The target is small ribosomal subunit protein bS16 from Syntrophus aciditrophicus. The site in question spans several strands and their neighbouring loops, a surface where charged and hydrophobic side chains lie close together.

Target sequence: MAVKIRLARMGAKKKPFYRIVVSDSESPRDGRFLEIVGNYDPGKDPAEVNVKESRLLEWLSKGAKPTLTVSQLLQKKGIKVGA

The starting binder was an antibody Fv: VH: EVQLVQSGAEVKKPGSSVKVSCKASGGSFRKSAISWVRQAPGQGLEWMGVIIPKYDKADYAQKFQGRVTITADESTSTAYMELSSLRSEDTAVYYCARDEPDWYSLGFAYWGQGTLVTVSS VL: NFMLTQPHSVSESPGKTVTISCTRSSGNIGNQFVQWYQQRPGSAPTTVIYRFDERPSGVPDRFSGSIDSSSNSASLTISGLKTEDEADYYCQSLDSSTQEEVFGGGTKLTVL

Structure prediction before any mutation:
């Protein structure tokens, strides 16, 4: 089944905080996800990105497709996507 | 409309295993997440693990890793929790609990009635 | 890898307001949604608050949730207390590093 790696918005009002999640490609944006593979805090300077690399790479090797935003975050973190 | 009905109370001896069932009706069983939560007498709630039937993906609390197995049967819309190597400390009410996919990962929207498992010699 | 700490018990008179705290031991309380459950004696828990401060359909608006980053805690506030509010209350949040659901120890609310 097709899975994506996307941001899931978490956090209090006016202070957005995101998780990087693996989800079913047909799930709603705020819907159920399969696994959390990282987080993204745009409120920090510089923005904080943490990634569970081994879990992320395993999902990528199984064909999970990052969204454009996630791809950009991974690139900035120096994580190469094998696609 | 969503209902979770669990199997009946059980009395078990130390060292044995127990398998509790949780039959769901209403909503989409396949895409839901079914968790198991237990409560020892007079104690708080303790999460044991979860399964997402569509992906046959189970995750377990570290405390129970190696002793608990959570499975699902889509044809009967039933989740199962099996706990092995039972000890007296495993005496508890065992709940299944379910989220809704669109009412997403917000905690447990629906709870079964609970199953008392008593472990005694 | 965190704990949620709740007072063991709280009490207050009918018609008054009570607040139950839920303090997160590490990490920012505001970075992970907090839920609240009510459990009456002999019954399964039911959700009274999710996503910090949202109420499921059917939960009275006298139940409210909040967070406070300075104390790193979430709070459940019940106004206009009724005797039927006498129950155990649990907060819950997800540990994103382990993917385990973490419950607070629970608070017994007595309505005098």
């Amino acid at each position: 089944m097709a899975v994506k790696i996307r941001l899931a918005r978490m956090g209090a009002k006016k202070k957005p905080f995101y998780r990087i999640v693996v989800s079913d490609s047909e799930s709603p944006r705020d819907g159920r996800f399969l696994e959390i593979v990282g987080n993204y805090d745009p409120g920090k300077d510089p923005a904080e990105v943490n990634v569970k690399e081994s879990r992320l790479l395993e999902w990528l090797s199984k064909g999970a497709k990052p969204t454009l935003t996630v791809s950009q975050l991974l690139q900035k973190k120096g994580i190469k996507v094998g696609a | 409309e969503v209902q979770l009905v669990q199997s009946g109370a059980e009395v078990k001896k130390p060292g044995s295993s127990v398998k509790v069932s949780c039959k769901a009706s209403g909503g989409s069983f396949r895409k839901s997440a079914i968790s198991w939560v237990r409560q020892a007498p007079g104690q708080g709630l303790e999460w044991m693990g979860v399964i997402i039937p569509k992906y046959d993906k189970a995750d377990y609390a570290q405390k129970f890793q190696g002793r608990v197995t959570i499975t699902a049967d889509e044809s009967t819309s039933t989740a199962y929790m099996e706990l092995s190597s039972l000890r007296s400390e495993d005496t508890a009410v065992y709940y299944c609990a379910r989220d809704e996919p669109d009412w997403y990962s917000l905690g447990f929207a629906y709870w079964g009635q609970g199953t008392l498992v008593t472990v005694s010699s | 890898n965190f704990m949620l700490t709740q007072p063991h018990s709280v009490s207050e008179s009918p018609g008054k307001t009570v607040t139950i705290s839920c303090t997160r031991s590490s990490g920012n309380i505001g970075n992970q949604f907090v839920q609240w459950y009510q459990q009456r004696p002999g019954s399964a828990p039911t959700t009274v608050i999710y996503r910090f401060d949202e109420r499921p359909s059917g939960v009275p608006d006298r139940f409210s949730g909040s967070i406070d980053s300075s104390s790193n805690s979430a709070s459940l506030t019940i106004s206009g207390l009724k005797t039927e509010d006498e129950a155990d209350y649990y907060c819950q949040s997800l540990d994103s590093s382990t993917q385990e659901e973490v419950f607070g120890g629970g608070t017994k609310l007595t309505v005098l």

All structures here were predicted, and every verdict on binding was computed from those models rather than measured. H: and L: mark the binder's heavy and light chains, and residues without a prefix are the target's. Numbering is sequential along each chain, not by an antibody scheme.

## Step 1: H:Lys54Ile and H:Asp99Gln

With H:Lys54Ile in CDR-H2 and H:Asp99Gln in CDR-H3, the Fv was predicted to bind far worse than the starting design. H:Lys54 had formed a salt bridge with Asp24, and H:Asp99 another with Arg32. The variant could not be placed reliably on the target. Neutralising both charges probably explained this, though their separate costs were unknown. The start remained the current lead.

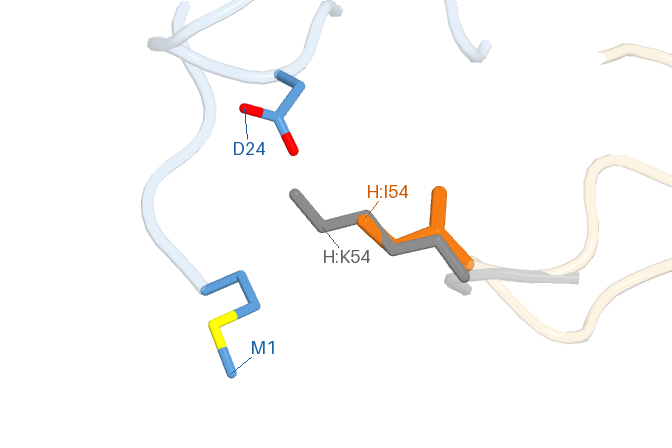
H:Lys54Ile overlaid on the earlier pose, with the old side chain in gray, the new one in orange, and target Met1 and Asp24 in blue. These views use one predicted model apiece and draw its polar contacts as dashes; the text counts only contacts that most of the models share.

## Step 2: L:Gln99Tyr

With L:Gln99Tyr in CDR-L3, the modelled association seemed to deteriorate. The glutamine had rested against Glu35 and hydrogen-bonded to the Ile36 backbone, whereas tyrosine gave no trustworthy binding mode. A rigid ring may have been unable to reach the backbone as the flexible amide did. Glutamine stayed.

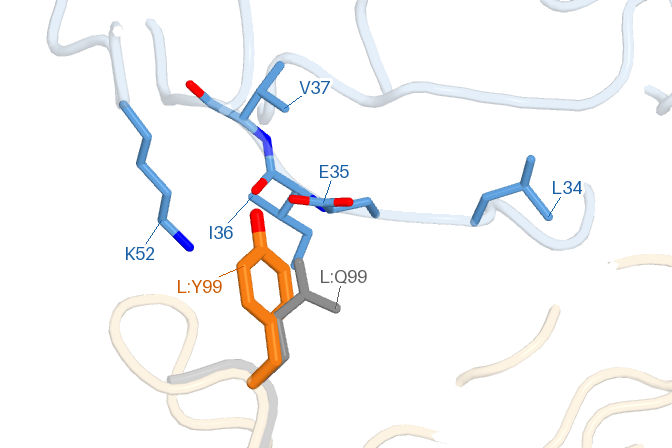
L:Gln99Tyr superimposed on the earlier pose, near target Glu35, Ile36 and Lys52.

## Step 3: H:Gly107Tyr

H:Gly107Tyr in CDR-H3 strengthened predicted binding, and the variant became the current lead. Neither residue made a consistent contact with the target, so the contacts did not explain the gain. Replacing a flexible glycine may have steadied the loop.

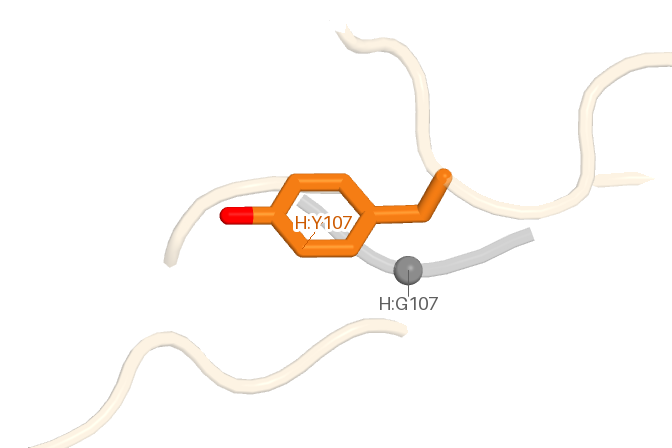
H:Gly107Tyr, with no target residue close enough to draw.

## Step 4: H:Ser32Glu

With H:Ser32Glu in CDR-H1, the design ranked far below the current lead as a predicted binder. Serine had only grazed Arg32, and the glutamate variant had no dependable pose. An acid near an arginine looks attractive on paper, but the longer side chain may not have fitted, or may have disturbed the arginine's pairing with H:Asp99. The mutation was dropped.

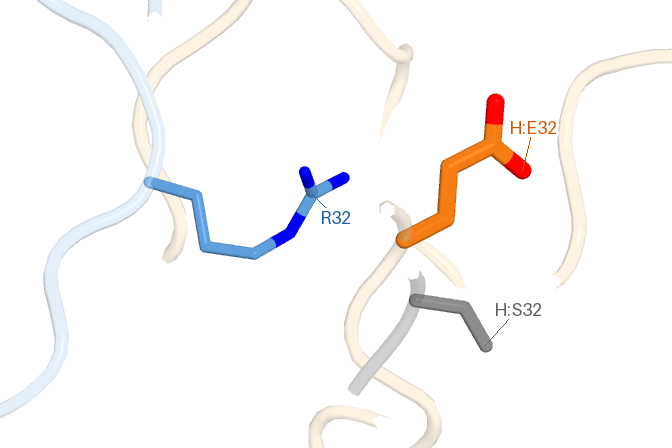
H:Ser32Glu beside target Arg32.

## Step 5: H:Ile52Phe

With H:Ile52Phe in CDR-H2, the binder appeared in the model to hold the target about as tightly as the current lead. Phenylalanine kept isoleucine's contact with Leu34 and also reached Arg32, but H:Trp103 lost its contact with Leu34. The larger ring apparently traded one piece of packing for another, and isoleucine was retained.

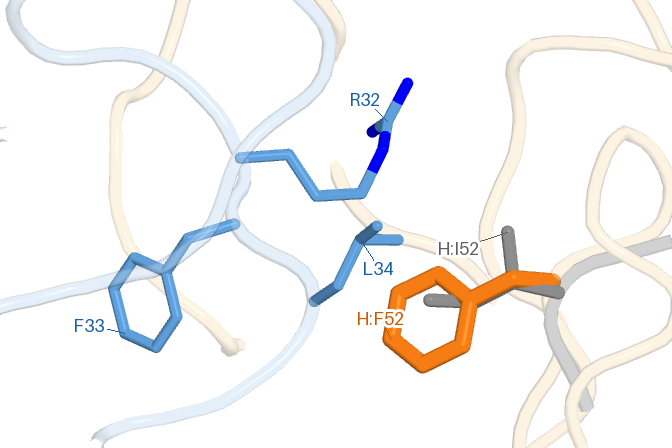
H:Ile52Phe with target Arg32, Phe33 and Leu34.

## Step 6: H:Tyr55His and H:Asp102Thr

Once H:Tyr55His in CDR-H2 and H:Asp102Thr in CDR-H3 were made, the Fv was expected to bind far worse. The tyrosine had lain against Val3, Asp24 and Leu34 while hydrogen-bonding to Asp24, whereas H:Asp102 had merely brushed Pro28. No convincing complex emerged afterwards. The tyrosine's richer contacts made its loss the likelier cause, but the pair could not establish that. Neither mutation was kept.

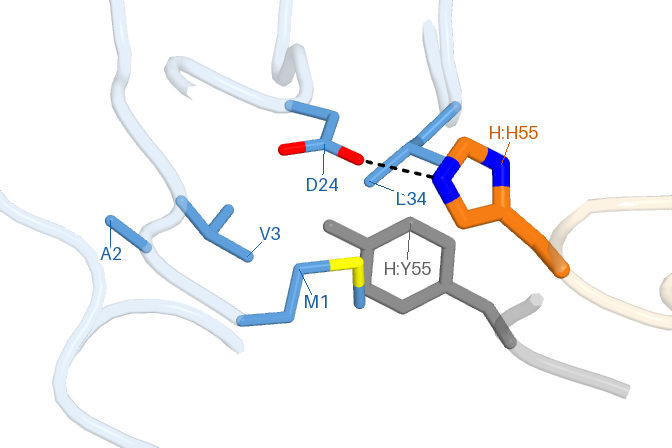
H:Tyr55His among target Met1, Val3, Asp24 and Leu34.

## Step 7: L:Gly30Glu

With L:Gly30Glu in CDR-L1, the computed association seemed to improve. Glycine had hardly reached Gly11 and Ala12, while glutamate made a backbone-to-backbone hydrogen bond with Ala12 and lay against Lys15. Nearby, L:Phe33 gained packing with Gly11, and L:Phe52 with Ala12.

The heavy chain gave up a backbone hydrogen bond from H:Lys31 to Arg32, along with the packing of H:Asp99 against Arg32 and H:Trp103 against Leu34. An acid suits this lysine-rich target loop, and the closer fit there presumably outweighed those losses. The mutation was carried forward.

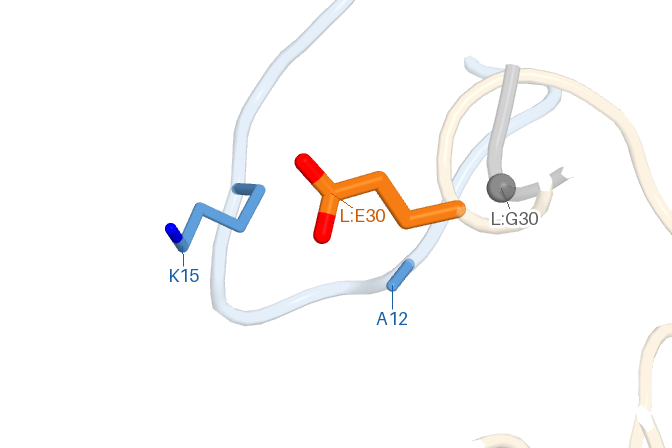
L:Gly30Glu next to target Ala12 and Lys15.

## Step 8: H:Leu106Asn

H:Leu106Asn in CDR-H3 weakened predicted binding. Leucine had shown no persistent target contact, and asparagine only skimmed the stretch from Asp30 to Phe33. Elsewhere, H:Lys57 lost its packing with Leu34, L:Gln32 its packing with Met10, and L:Phe33 its backbone hydrogen bond with Met10. Losses on both chains suggested that the polar replacement altered how the Fv sat, and leucine stayed.

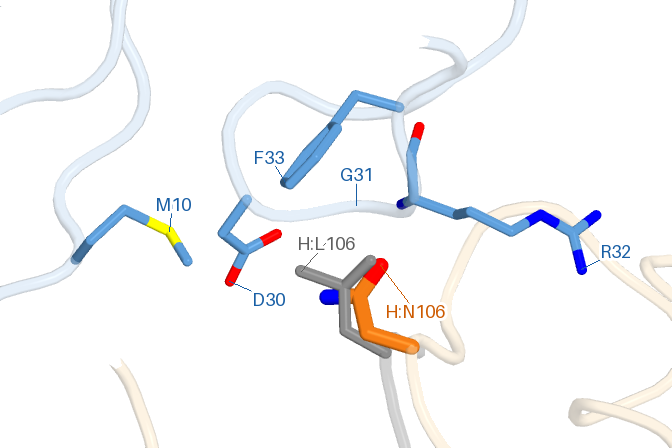
H:Leu106Asn with target Met10 and Asp30 through Phe33.

## Step 9: H:Tyr104Phe

With H:Tyr104Phe in CDR-H3, the design ranked roughly alongside the current lead in predicted binding. Tyrosine had made glancing contact with Pro28 and Asp30, and phenylalanine settled against Pro28. The hydroxyl therefore seemed to matter little. The mutation was not adopted.

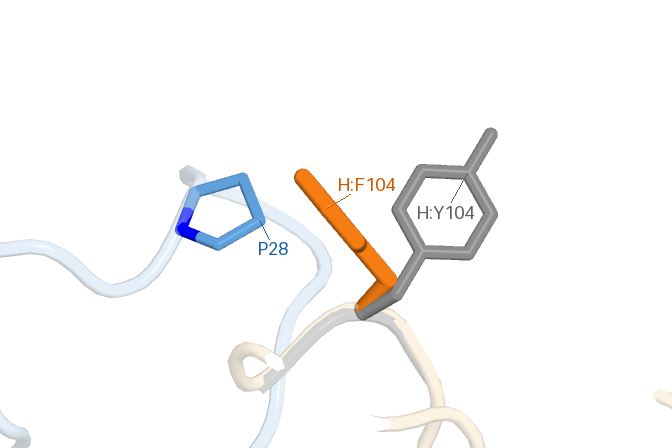
H:Tyr104Phe beside target Pro28.

## Step 10: L:Phe33Asp

With L:Phe33Asp in CDR-L1, the modelled binder appeared to grip the target less tightly. Phenylalanine had covered Met10 and Gly11 and shared a backbone hydrogen bond with Met10. Aspartate kept only a faint touch on Gly11, and L:Gln32 also came off Met10, although H:Asp99 regained packing with Arg32. A short, charged side chain was probably a poor partner for the greasy methionine. The lead was unchanged.

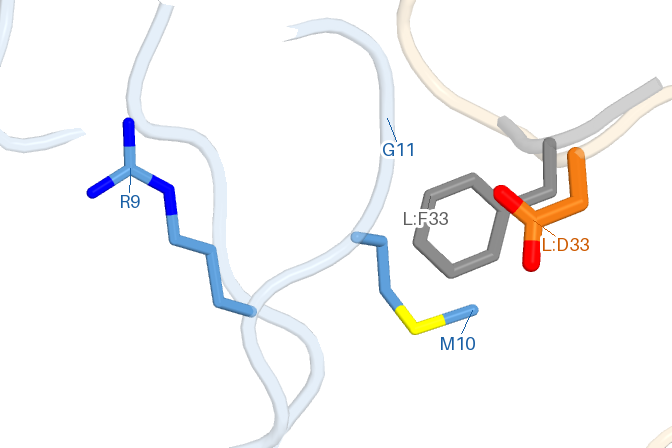
L:Phe33Asp near target Arg9, Met10 and Gly11.

## Step 11: L:Asn31Leu and L:Gln32Tyr

When L:Asn31Leu and L:Gln32Tyr were made in CDR-L1, the Fv was predicted to bind about equally well. Leucine preserved the contact with Phe17 and added a backbone hydrogen bond to Arg19. Tyrosine leaned on Arg19, but lacked glutamine's hydrogen bond to it and its packing with Met10. Gains and losses may have cancelled, and the pair was set aside.

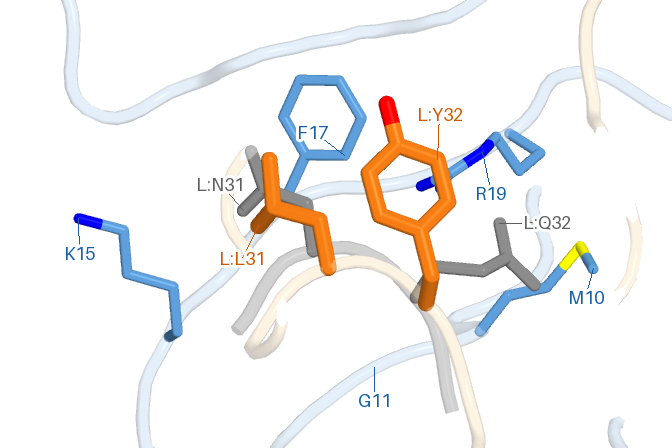
L:Asn31Leu and L:Gln32Tyr with target Met10, Phe17 and Arg19.

## Step 12: H:Lys57Leu and L:Ser97Lys

With H:Lys57Leu in CDR-H2 and L:Ser97Lys in CDR-L3, the predicted association seemed to deteriorate sharply. H:Lys57 had hydrogen-bonded to the Leu34 backbone and packed with Leu34 and Trp59, while L:Ser97 had lightly touched Lys52. The variant's placement was uncertain. Leucine's side chain cannot donate a hydrogen bond, and a new lysine could repel Lys52, so either might have been responsible. Both were discarded.

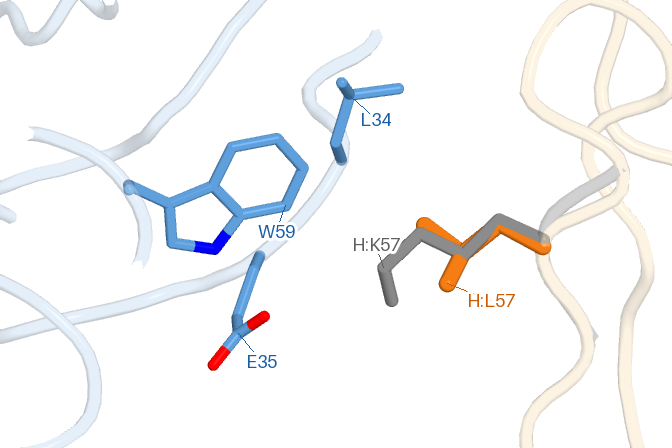
H:Lys57Leu laid over the earlier pose, with target Leu34, Glu35 and Trp59.

## Step 13: H:Lys54Tyr

H:Lys54Tyr in CDR-H2 greatly weakened computed binding. Neutral tyrosine could not reproduce the salt bridge with Asp24, and no reliable pose was found. Unlike step 1, this isolated the position, and both results fitted a need for positive charge opposite Asp24. Lysine remained.

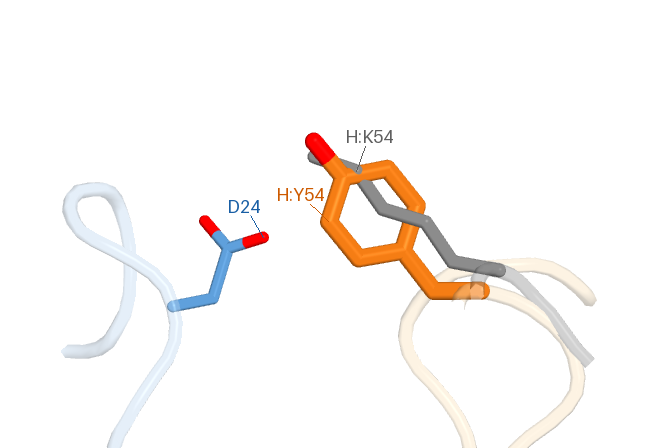
H:Lys54Tyr overlaid on the earlier pose beside target Asp24.

## Step 14: L:Phe33Ile and L:Ser96Ala

With L:Phe33Ile in CDR-L1 and L:Ser96Ala in CDR-L3, the design ranked above the current lead as a predicted binder. Isoleucine let go of Gly11 but kept both the packing and the backbone hydrogen bond with Met10, which aspartate had lost. Alanine still lay against Arg19, without serine's hydrogen bonds to Arg19 and Lys52. In CDR-L2, L:Arg51 gained a hydrogen bond to the Arg9 backbone.

The smaller side chains may have let the light chain sit more comfortably despite the lost hydrogen bonds. Neither mutation could be credited alone, and both were carried forward.

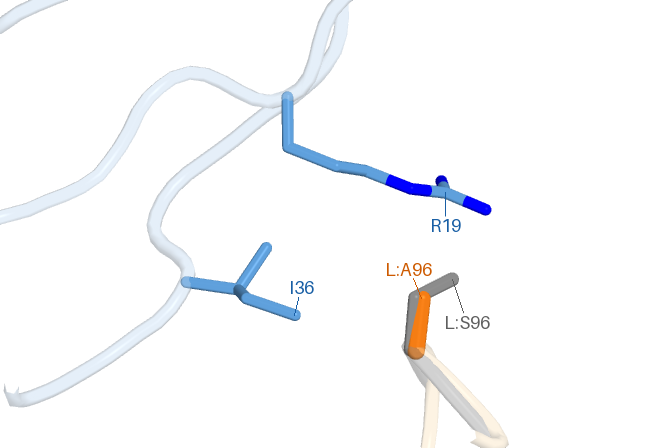
L:Ser96Ala with target Arg19 and Ile36.

## Step 15: H:Tyr55Val

With H:Tyr55Val in CDR-H2, the Fv appeared in the prediction to bind far less tightly. Tyrosine had contacted Met1, Val3, Asp24 and Leu34 and hydrogen-bonded to Asp24, while valine yielded no credible complex. Together with the histidine variant, this suggested that the position needed tyrosine's reach and perhaps its hydroxyl. Tyrosine was kept.

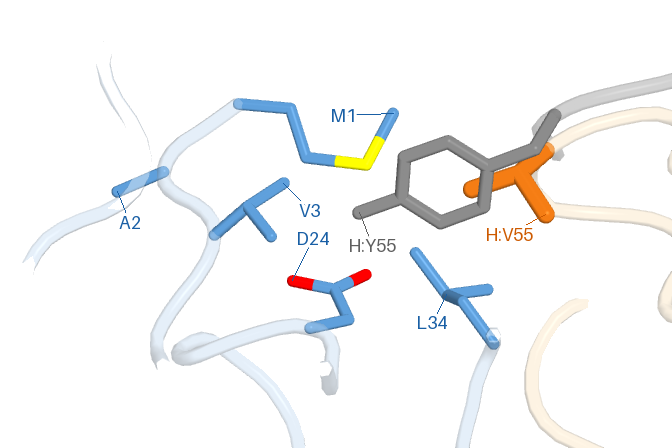
H:Tyr55Val among target Met1, Val3, Asp24 and Leu34.

## What the predictions favor

The best design overall came from step 14 and carried H:Gly107Tyr, L:Gly30Glu, L:Phe33Ile and L:Ser96Ala. It ranked far above the start in predicted binding, with a confidently modelled interface.

Final sequence: VH: EVQLVQSGAEVKKPGSSVKVSCKASGGSFRKSAISWVRQAPGQGLEWMGVIIPKYDKADYAQKFQGRVTITADESTSTAYMELSSLRSEDTAVYYCARDEPDWYSLYFAYWGQGTLVTVSS VL: NFMLTQPHSVSESPGKTVTISCTRSSGNIENQIVQWYQQRPGSAPTTVIYRFDERPSGVPDRFSGSIDSSSNSASLTISGLKTEDEADYYCQSLDASTQEEVFGGGTKLTVL

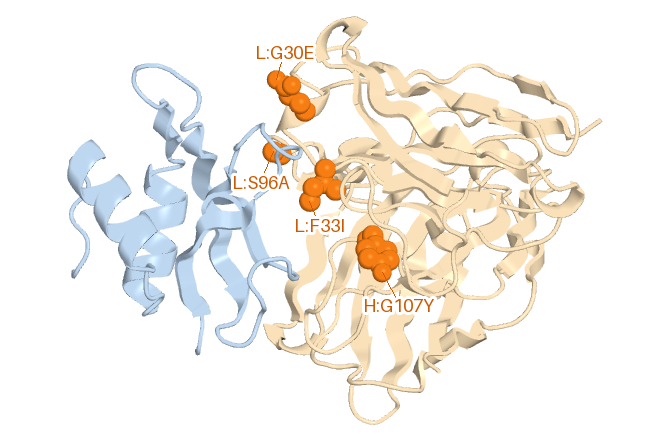
The whole final complex, with the target in pale blue, the binder in pale orange, and side chains that differ from the start as orange spheres.

On the heavy chain, the predictions favor a positive charge at H:54 and a tyrosine at H:55, both engaging Asp24. Around them, the final model paired H:Asp99 with Arg32 and H:Lys31 with Glu26, and placed H:Ile52 and H:Lys57 against Leu34. H:Trp103 and H:Leu106 supplied bulky packing around Arg32. Tyrosine is favored over glycine at H:107, even without a lasting target contact.

On the light chain, they favor an acid at L:30, which formed a salt bridge with Lys15 in the final model, and a hydrophobic side chain at L:33 against Met10, best as isoleucine combined with alanine at L:96. Glutamine at L:99 provides a hydrogen bond to the Ile36 backbone.

The changes to avoid are neutralising H:54, shortening H:55, placing an acid at H:32 or L:33, and introducing asparagine at H:106, tyrosine at L:99, or the H:Lys57Leu and L:Ser97Lys pair. Overall, the models favor charges placed where they can pair with the target's own, with nonpolar packing preserved over Met10 and Leu34.